Q: The target is a gammaproteobacterial coenzyme Q-binding protein with a COQ10 START domain, and the binder is a 64-residue minibinder.

Target sequence: MTTITRSALVKFTPQQMFDLVNDVEAYPAFLPWCRDSRIISQNDQIICAALDIAKGGIHHEFSTRNVLTAGEAIRIELIDGPFRHLEGFWQFSPIGADSGCRVQLDMDFEFSTRLLDLALGPVFTQISGSLVEAFCKRAREIYG

Starting binder: EASLLLAPALRTATGARKYREMRRIFDGDDDEADFVQFDDRERPLLDLAERLVDERARRRRRRR

Here is the predicted structure of the unmutated complex.
Amino acid sequence: MTTITRSALVKFTPQQMFDLVNDVEAYPAFLPWCRDSRIISQNDQIICAALDIAKGGIHHEFSTRNVLTAGEAIRIELIDGPFRHLEGFWQFSPIGADSGCRVQLDMDFEFSTRLLDLALGPVFTQISGSLVEAFCKRAREIYG
Amino acid sequence: EASLLLAPALRTATGARKYREMRRIFDGDDDEADFVQFDDRERPLLDLAERLVDERARRRRRRR
């Protein structure tokens, strides 16, 4: 059982940061560990997506159901992958009135077997721990 | 207003640096950093920084 919490304060709006994280198809352009991403299905409230991770000699695909609260939150639920469970929760809250955002990611995961946890755990922990920083840097590139 | 220099989170080198970076970002100074990141061990510093950003924004809006 691995739990990760990361937060950042940025001078971009909650809607801007939500839109960046919700644009799953853009991930391969700026996340080095994400070789490919695709949308399985989507509507205004839910995106189901698959991510192909390639890092440290590791190559695995997993898929998630992302439940959206527009401009405020993204709840990530596992559909399929080498996990016993995987949950994520993005929160985007206004700060400085309307000029900034508190971005927070909470991730909880456990791999299906002890062998997978030993092999994949450190890599996925690195990936998960770097997400908030990666999106904040991307925000500067896109909105800055 | 309460003195921010007395807050325990600001007594560390890391906390002091992050506070200065927050001021640069949200006070409008032009510099390299567009964000400050916090892990779960830095919750008190995050909470303090958030309050400071909100208070400064309210003061700026109330100014003529």
């Amino acid at each position: 059982m691995t739990t990760i919490t990361r937060s950042a304060l940025v001078k971009f709006t909650p809607q801007q940061m939500f839109d960046l994280v919700n644009d799953v198809e853009a991930y391969p352009a700026f996340l080095p560990w994400c070789r490919d991403s695709r949308i399985i299905s989507q509507n205004d409230q839910i995106i189901c997506a698959a991510l192909d991770i390639a890092k440290g000699g590791i190559h695995h695909e997993f898929s998630t159901r992302n439940v959206l609260t527009a401009g405020e939150a993204i709840r990530i639920e596992l559909i399929d992958g080498p996990f016993r469970h995987l949950e994520g929760f993005w929160q985007f809250s206004p700060i400085g009135a309307d000029s900034g955002c508190r971005v927070q990611l909470d991730m909880d995961f456990e791999f299906s077997t002890r062998l997978l946890d030993l092999a994949l755990g450190p890599v996925f922990t690195q990936i998960s721990g770097s997400l908030v920083e990666a999106f904040c840097k991307r925000a500067r590139e896109i909105y800055g | 207003e309460a003195s921010l220099l007395l807050a325990p989170a600001l007594r560390t080198a890391t906390g002091a640096r992050k506070y200065r970076e927050m001021r640069r970002i949200f006070d409008g100074d032009d510099d390299e950093a567009d964000f400050v990141q916090f892990d779960d061990r830095e919750r008190p510093l995050l909470d303090l920084a958030e309050r400071l950003v909100d208070e400064r924004a309210r003061r700026r809006r109330r100014r003529r």

Where do they meet?

A: The site spans the target's strand from T5 to V10, the following loop, the region around I95 and R102, and a helix bearing E133 and R140. Binder residues 35 to 38 pair with that strand, and the binder's second and third helices lie alongside. All structures and effects on binding here are computed predictions, not measurements.

Q: What does the binder mutation D34S do?

A: It is predicted to be neutral. Serine in this loop still rests against target R140 but gives up aspartate's salt bridge to it. Binder D31 gains a backbone hydrogen bond to R140, which may compensate. The starting sequence remains the working design.

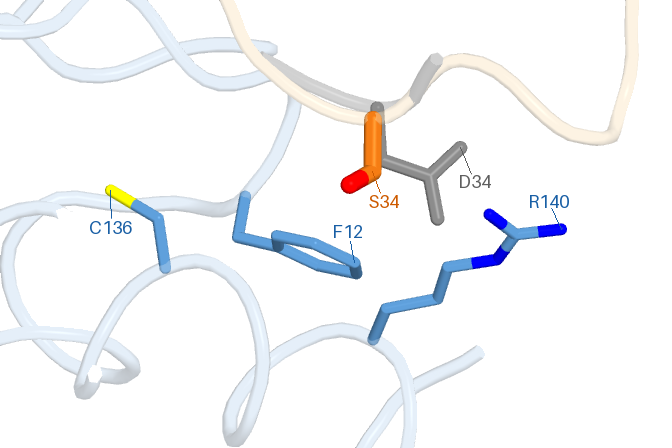
D34S beside target F12, C136 and R140, with the old side chain gray, the new one orange and target residues blue. Each close-up shows one of several predicted models, with close polar atoms joined by dashes; only those that persist from model to model count as bonds in the text.

Q: What about F26N/D39E?

A: The modelled interface deteriorates, and the pair is dropped. F26, in the second helix, nestles against target L9, V10, K11 and I95, while loop residue D39 only grazes target T5 and R6. The variant cannot be placed reliably. Losing an aromatic ring from a largely nonpolar patch is a plausible cause, though the mutations are not separated.

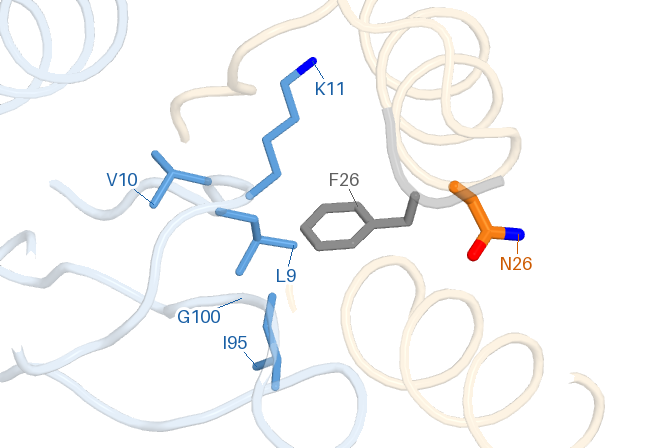
F26N with target L9, V10, K11 and I95.

Q: How does D40E fare?

A: The prediction is essentially unchanged, so it is not kept. The longer acid trades this loop position's contact with target T5 for a salt bridge to target R6, apparently an even exchange.

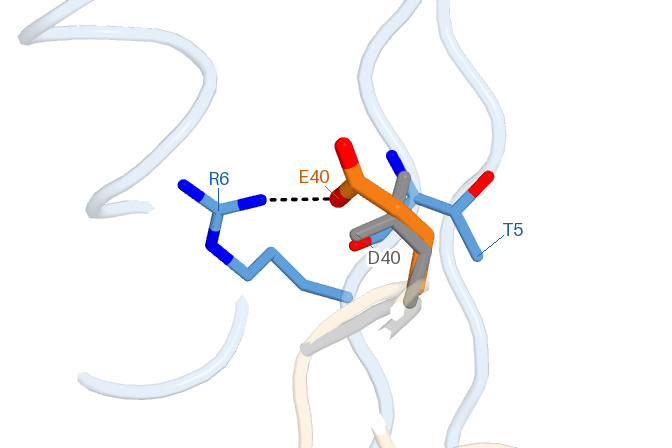
D40E near target T5 and R6.

Q: And I25V?

A: The modelled interface improves, and V25 enters the working design. I25, in the second helix, leans on target K11 and hydrogen-bonds to it through the backbone, whereas the smaller valine only brushes it. Elsewhere, binder L46 gains contact with target S7, so the benefit may come from a shift in how the binder sits.

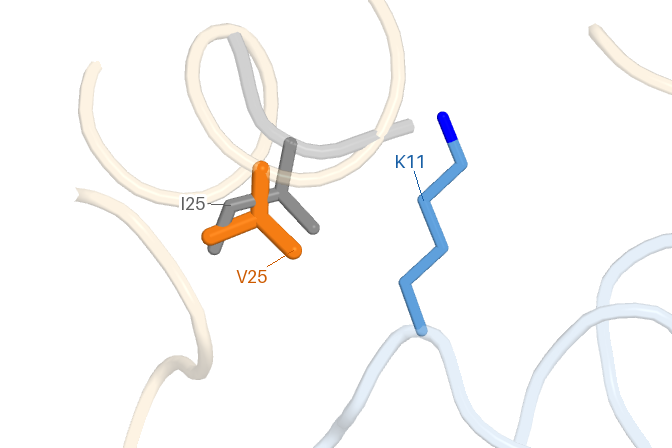
I25V next to target K11.

Q: What happens with D29E/Q37V/R43P?

A: It brings a predicted loss and is set aside. Valine keeps strand position 37 against target E133 but lacks glutamine's hydrogen bond to that backbone. Proline removes a positive charge near target R102, yet may disturb the third helix. Position 29 has no lasting contact either way. Binder D34 also exchanges its salt bridge to target R140 for backbone pairing with target K11 and contact with F12. No single mutation can be blamed.

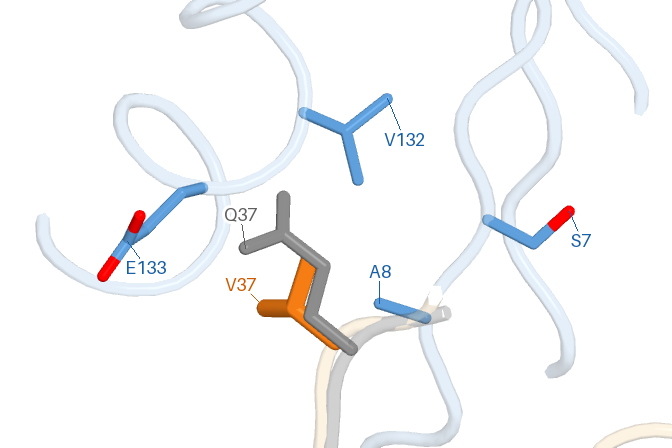
Q37V among target S7, A8, V132 and E133.

Q: What is the effect of F35Y?

A: This design is predicted to be neutral, and F35 stays. Either ring reaches from the binder strand to target V10, E133, C136 and K137. Tyrosine adds a hydrogen bond to E133, perhaps only repaying the cost of taking its hydroxyl out of water.

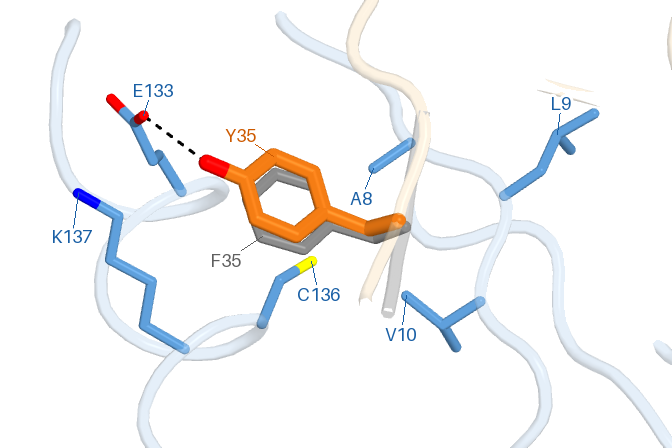
F35Y with target V10, E133, C136 and K137.

Q: How about V36I/D40N/L46M?

A: The combination is predicted to be deleterious and is discarded. In the working design, V36 pairs with the backbone of target L9, D40 touches target T5, and L46 in the third helix meets target S7 and L9. The variant has no dependable placement, so its contacts cannot reveal the cause.

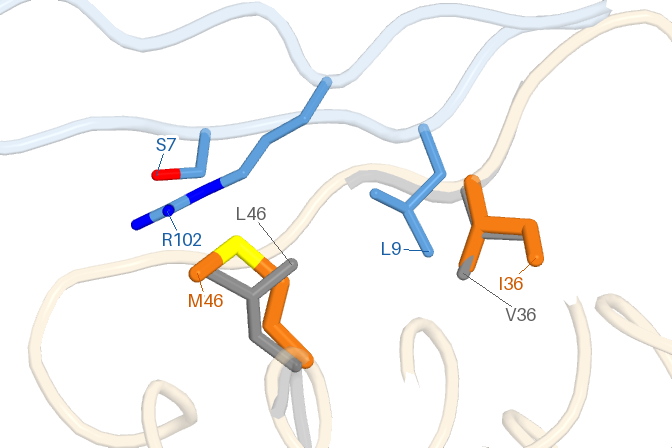
V36I/L46M near target S7, L9 and R102.

Q: What comes of D31P/D34S/D40E?

A: A large predicted gain, and all three join the working design. S34 gives up the salt bridge to target R140 but stays against it, touches target F12 and pairs its backbone with target K11. Binder A33 also gains a backbone hydrogen bond to K11. P31 skims K11 and R140, while E40 keeps the contact with target T5. D34S and D40E were each neutral in the starting binder, so proline may shape the loop to let serine settle, although its role is not isolated.

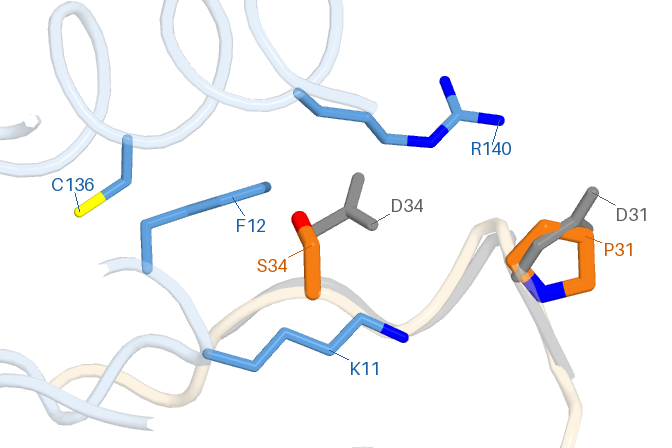
D31P/D34S beside target K11, F12, C136 and R140.

Q: Where does E50N/D54E lead?

A: The modelled interface deteriorates sharply, and neither is kept. Both sit in the third helix. N50 still meets target I95 but loses the salt bridge to target R102. E54 preserves the hydrogen bond to the backbone of target G96 and adds contact with I95. The missing charge at 50 therefore seems the likelier cause.

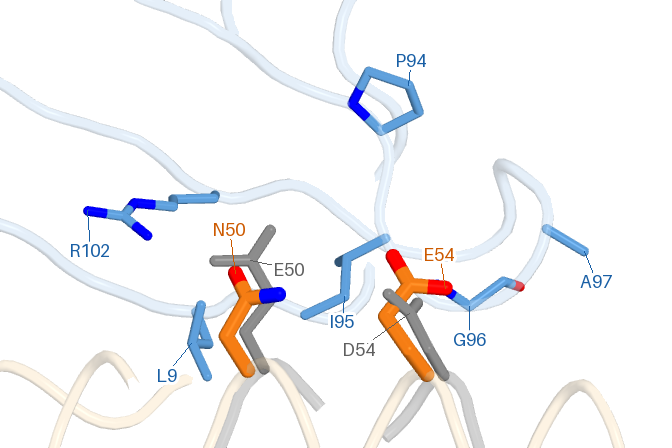
E50N/D54E with target I95, G96 and R102.

Q: And P31Y/D54T?

A: The predicted loss is large, so the working design stands. Tyrosine reaches target G144 in place of proline's light contacts with target K11 and R140. Threonine loses the hydrogen bond to target G96, and binder D47 loses a salt bridge to target R102. A looser loop, the lost polar contacts, or both could be responsible.

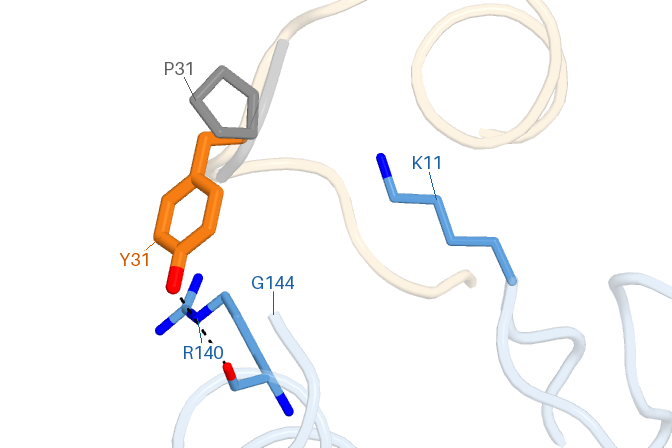
P31Y near target K11, R140 and G144.

Q: What does S34F/Q37H/R43Q do?

A: It is predicted to be strongly deleterious and is dropped. Beforehand, S34 fits against target K11, F12 and R140, Q37 meets target A8 and E133, and R43 lies near target R102. The variant's placement is uncertain. Phenylalanine may be too bulky for the loop, but the other mutations could contribute.

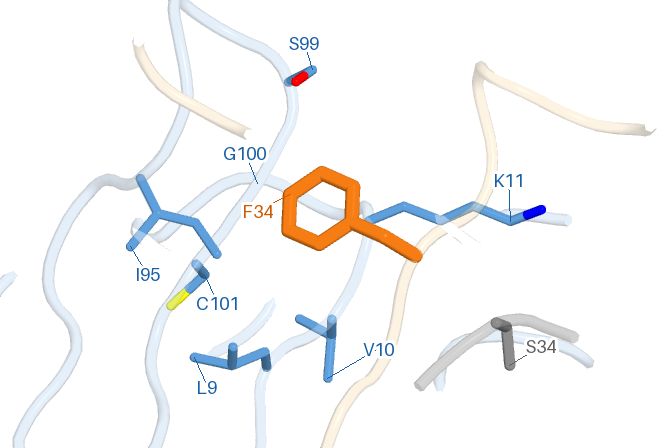
S34F laid onto the earlier design's pose, with target L9, V10, K11 and I95.

Q: How does T12N/S34P/F35Y turn out?

A: The modelled interface deteriorates greatly, and nothing carries forward. Proline has no amide hydrogen to donate, which may explain why position 34 stops pairing with target K11. Its contact with target F12 goes too, binder V25 and A33 lose their hold on K11, and binder D47 loses its bridge to target R102. Position 12 stays off the interface, and Y35 makes the contacts it made when neutral, leaving S34P the main suspect.

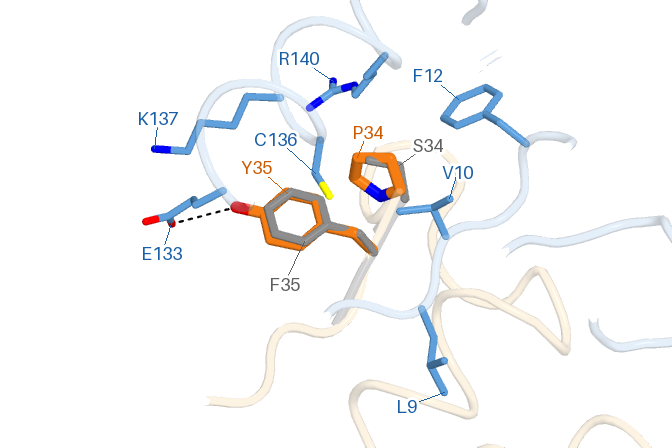
S34P/F35Y among target V10, F12, E133 and R140.

Q: What about F35I alone?

A: It causes a large predicted loss and is rejected. Phenylalanine spans target V10 on the strand and E133, C136 and K137 on the helix, and with isoleucine no trustworthy arrangement emerges. Since tyrosine is tolerated, this spot probably needs the reach and flat shape of an aromatic ring.

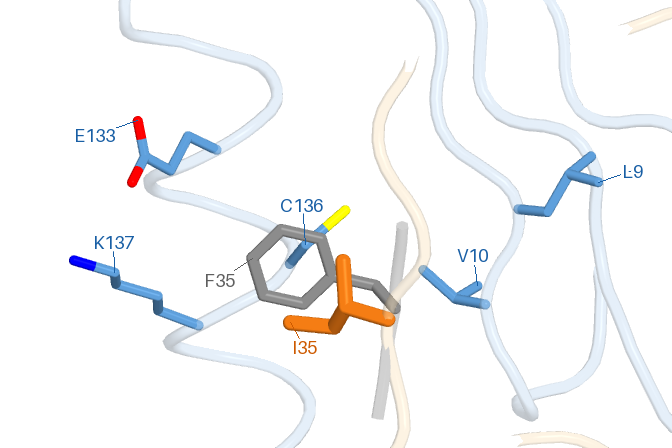
F35I with target V10, E133, C136 and K137.

Q: And the reversal S34D?

A: Restoring aspartate is predicted to be deleterious, so S34 stays. The salt bridge to target R140 returns, but the backbone pairing with target K11 and the contact with F12 disappear. Serine thus matters in this design, though it was neutral in the starting one. Its value appears to depend on surroundings that let it pair with K11.

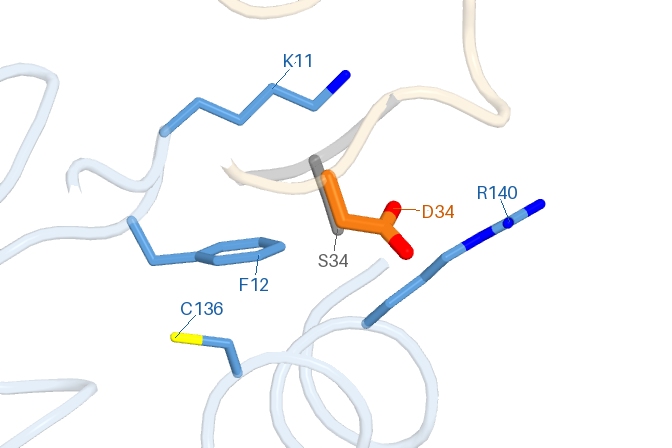
S34D beside target K11, F12, C136 and R140.

Q: What follows from Q37L/D54V?

A: The modelled interface improves, and both are adopted. L37 stays against target E133 while leaving A8. V54 trades the hydrogen bond to target G96 for contact with target I95, a suitably nonpolar partner. Binder E40 gains backbone pairing with target T5 and a salt bridge to R6, and binder E50 shifts from target I95 to L9. Binder F35 and A57 lose contact with target E133 and G96, respectively. The extended pairing may help, but neither mutation can take sole credit.

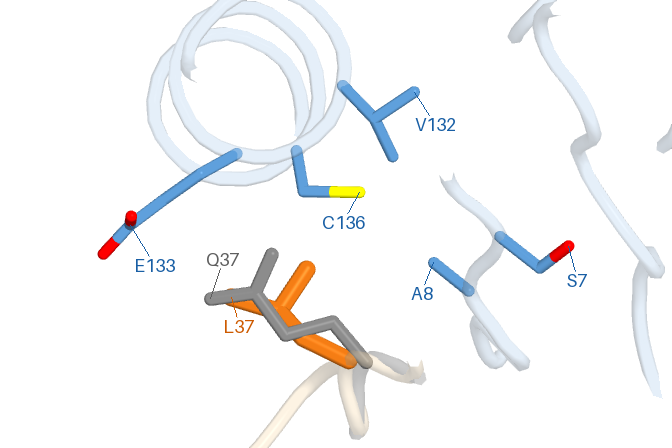
Q37L near target A8, V132, E133 and C136.

Q: How does F35Y/A49L/R62A compare?

A: It is predicted to be beneficial and becomes the working design. Y35 meets target V10, C136 and K137 just as phenylalanine does. In the third helix, position 49 still only grazes target L9, and position 62 has no stable partner. These contacts do not explain the gain.

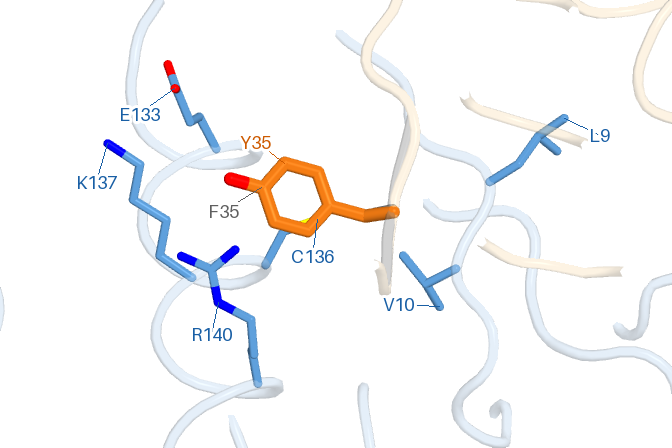
F35Y among target V10, C136, K137 and R140.

Q: What about R24A/E32D/R59A?

A: The modelled interface holds steady, and the mutations are not retained. Helix positions 24 and 59 make no persistent target contact, and either acid at loop position 32 only skims target R140, consistent with peripheral roles.

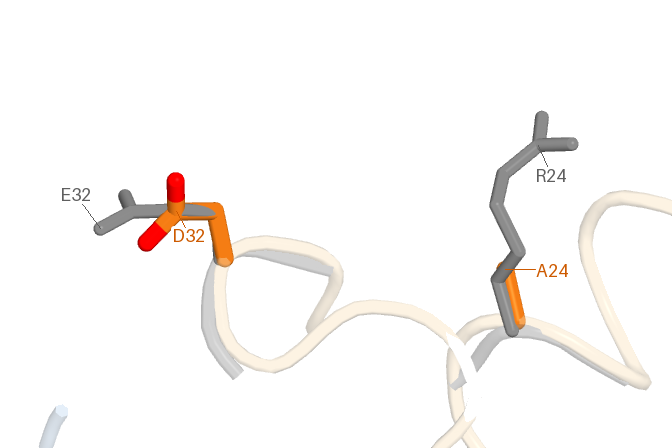
R24A/E32D, with no target residue close enough to be drawn.

Q: And A7L/V36G/V53I?

A: The result is a predicted loss, leaving the working design as it is. G36 still pairs with target L9, but glycine's flexibility may destabilize the strand. I53 only brushes target L9 and I95, where valine sits firmly against I95. Binder position 7 stays out of contact. Binder M22 gains contact with L9 and binder D47 bridges to target R102, evidently without offsetting the loss. The individual effects remain unresolved.

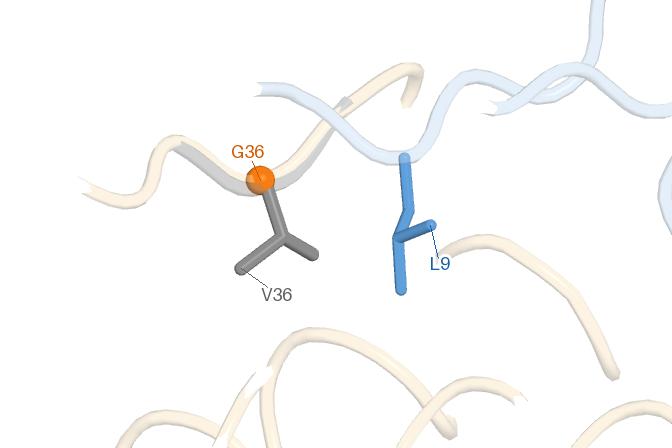
V36G next to target L9.

Q: Which design is best overall?

A: The one carrying I25V/D31P/D34S/F35Y/Q37L/D40E/A49L/D54V/R62A. It shows a large predicted gain over the start, and its interface is modelled with confidence.

Final binder: EASLLLAPALRTATGARKYREMRRVFDGDDPEASYVLFDERERPLLDLLERLVVERARRRRARR

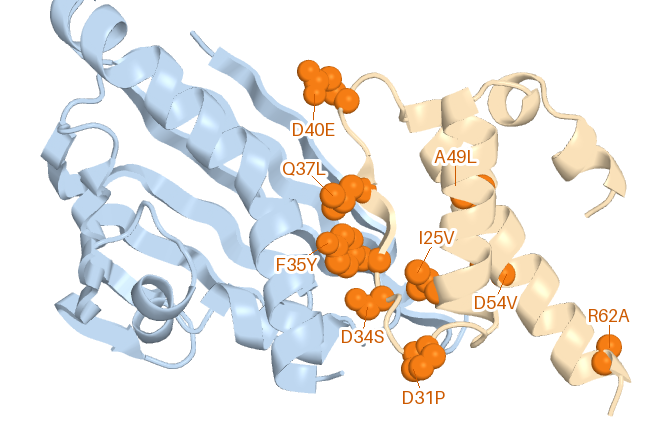
The whole final complex, with the target pale blue, the binder pale orange and side chains that differ from the start as orange spheres.

Q: What does this target want from a binder?

A: The predictions favor extended backbone pairing, with binder S34, V36, F38 and E40 matched to target K11, L9, S7 and T5. They favor an aromatic ring at binder position 35 against the target helix, and a small serine at 34 in a loop containing P31.

Combined mutations give less direct support for keeping binder F26 on the patch around target L9 and I95, an acid at 50 facing target R102, and valine at 53 against I95. Leucine at 37 and valine at 54 are favored as a pair.

The predictions argue against isoleucine at 35, and against aspartate at 34 once the loop pairs with target K11. Designs with proline or phenylalanine at 34, glycine at 36, or asparagine at 26 or 50 also show predicted losses, though each carries other mutations. An added salt bridge or hydrogen bond does not by itself ensure a predicted gain.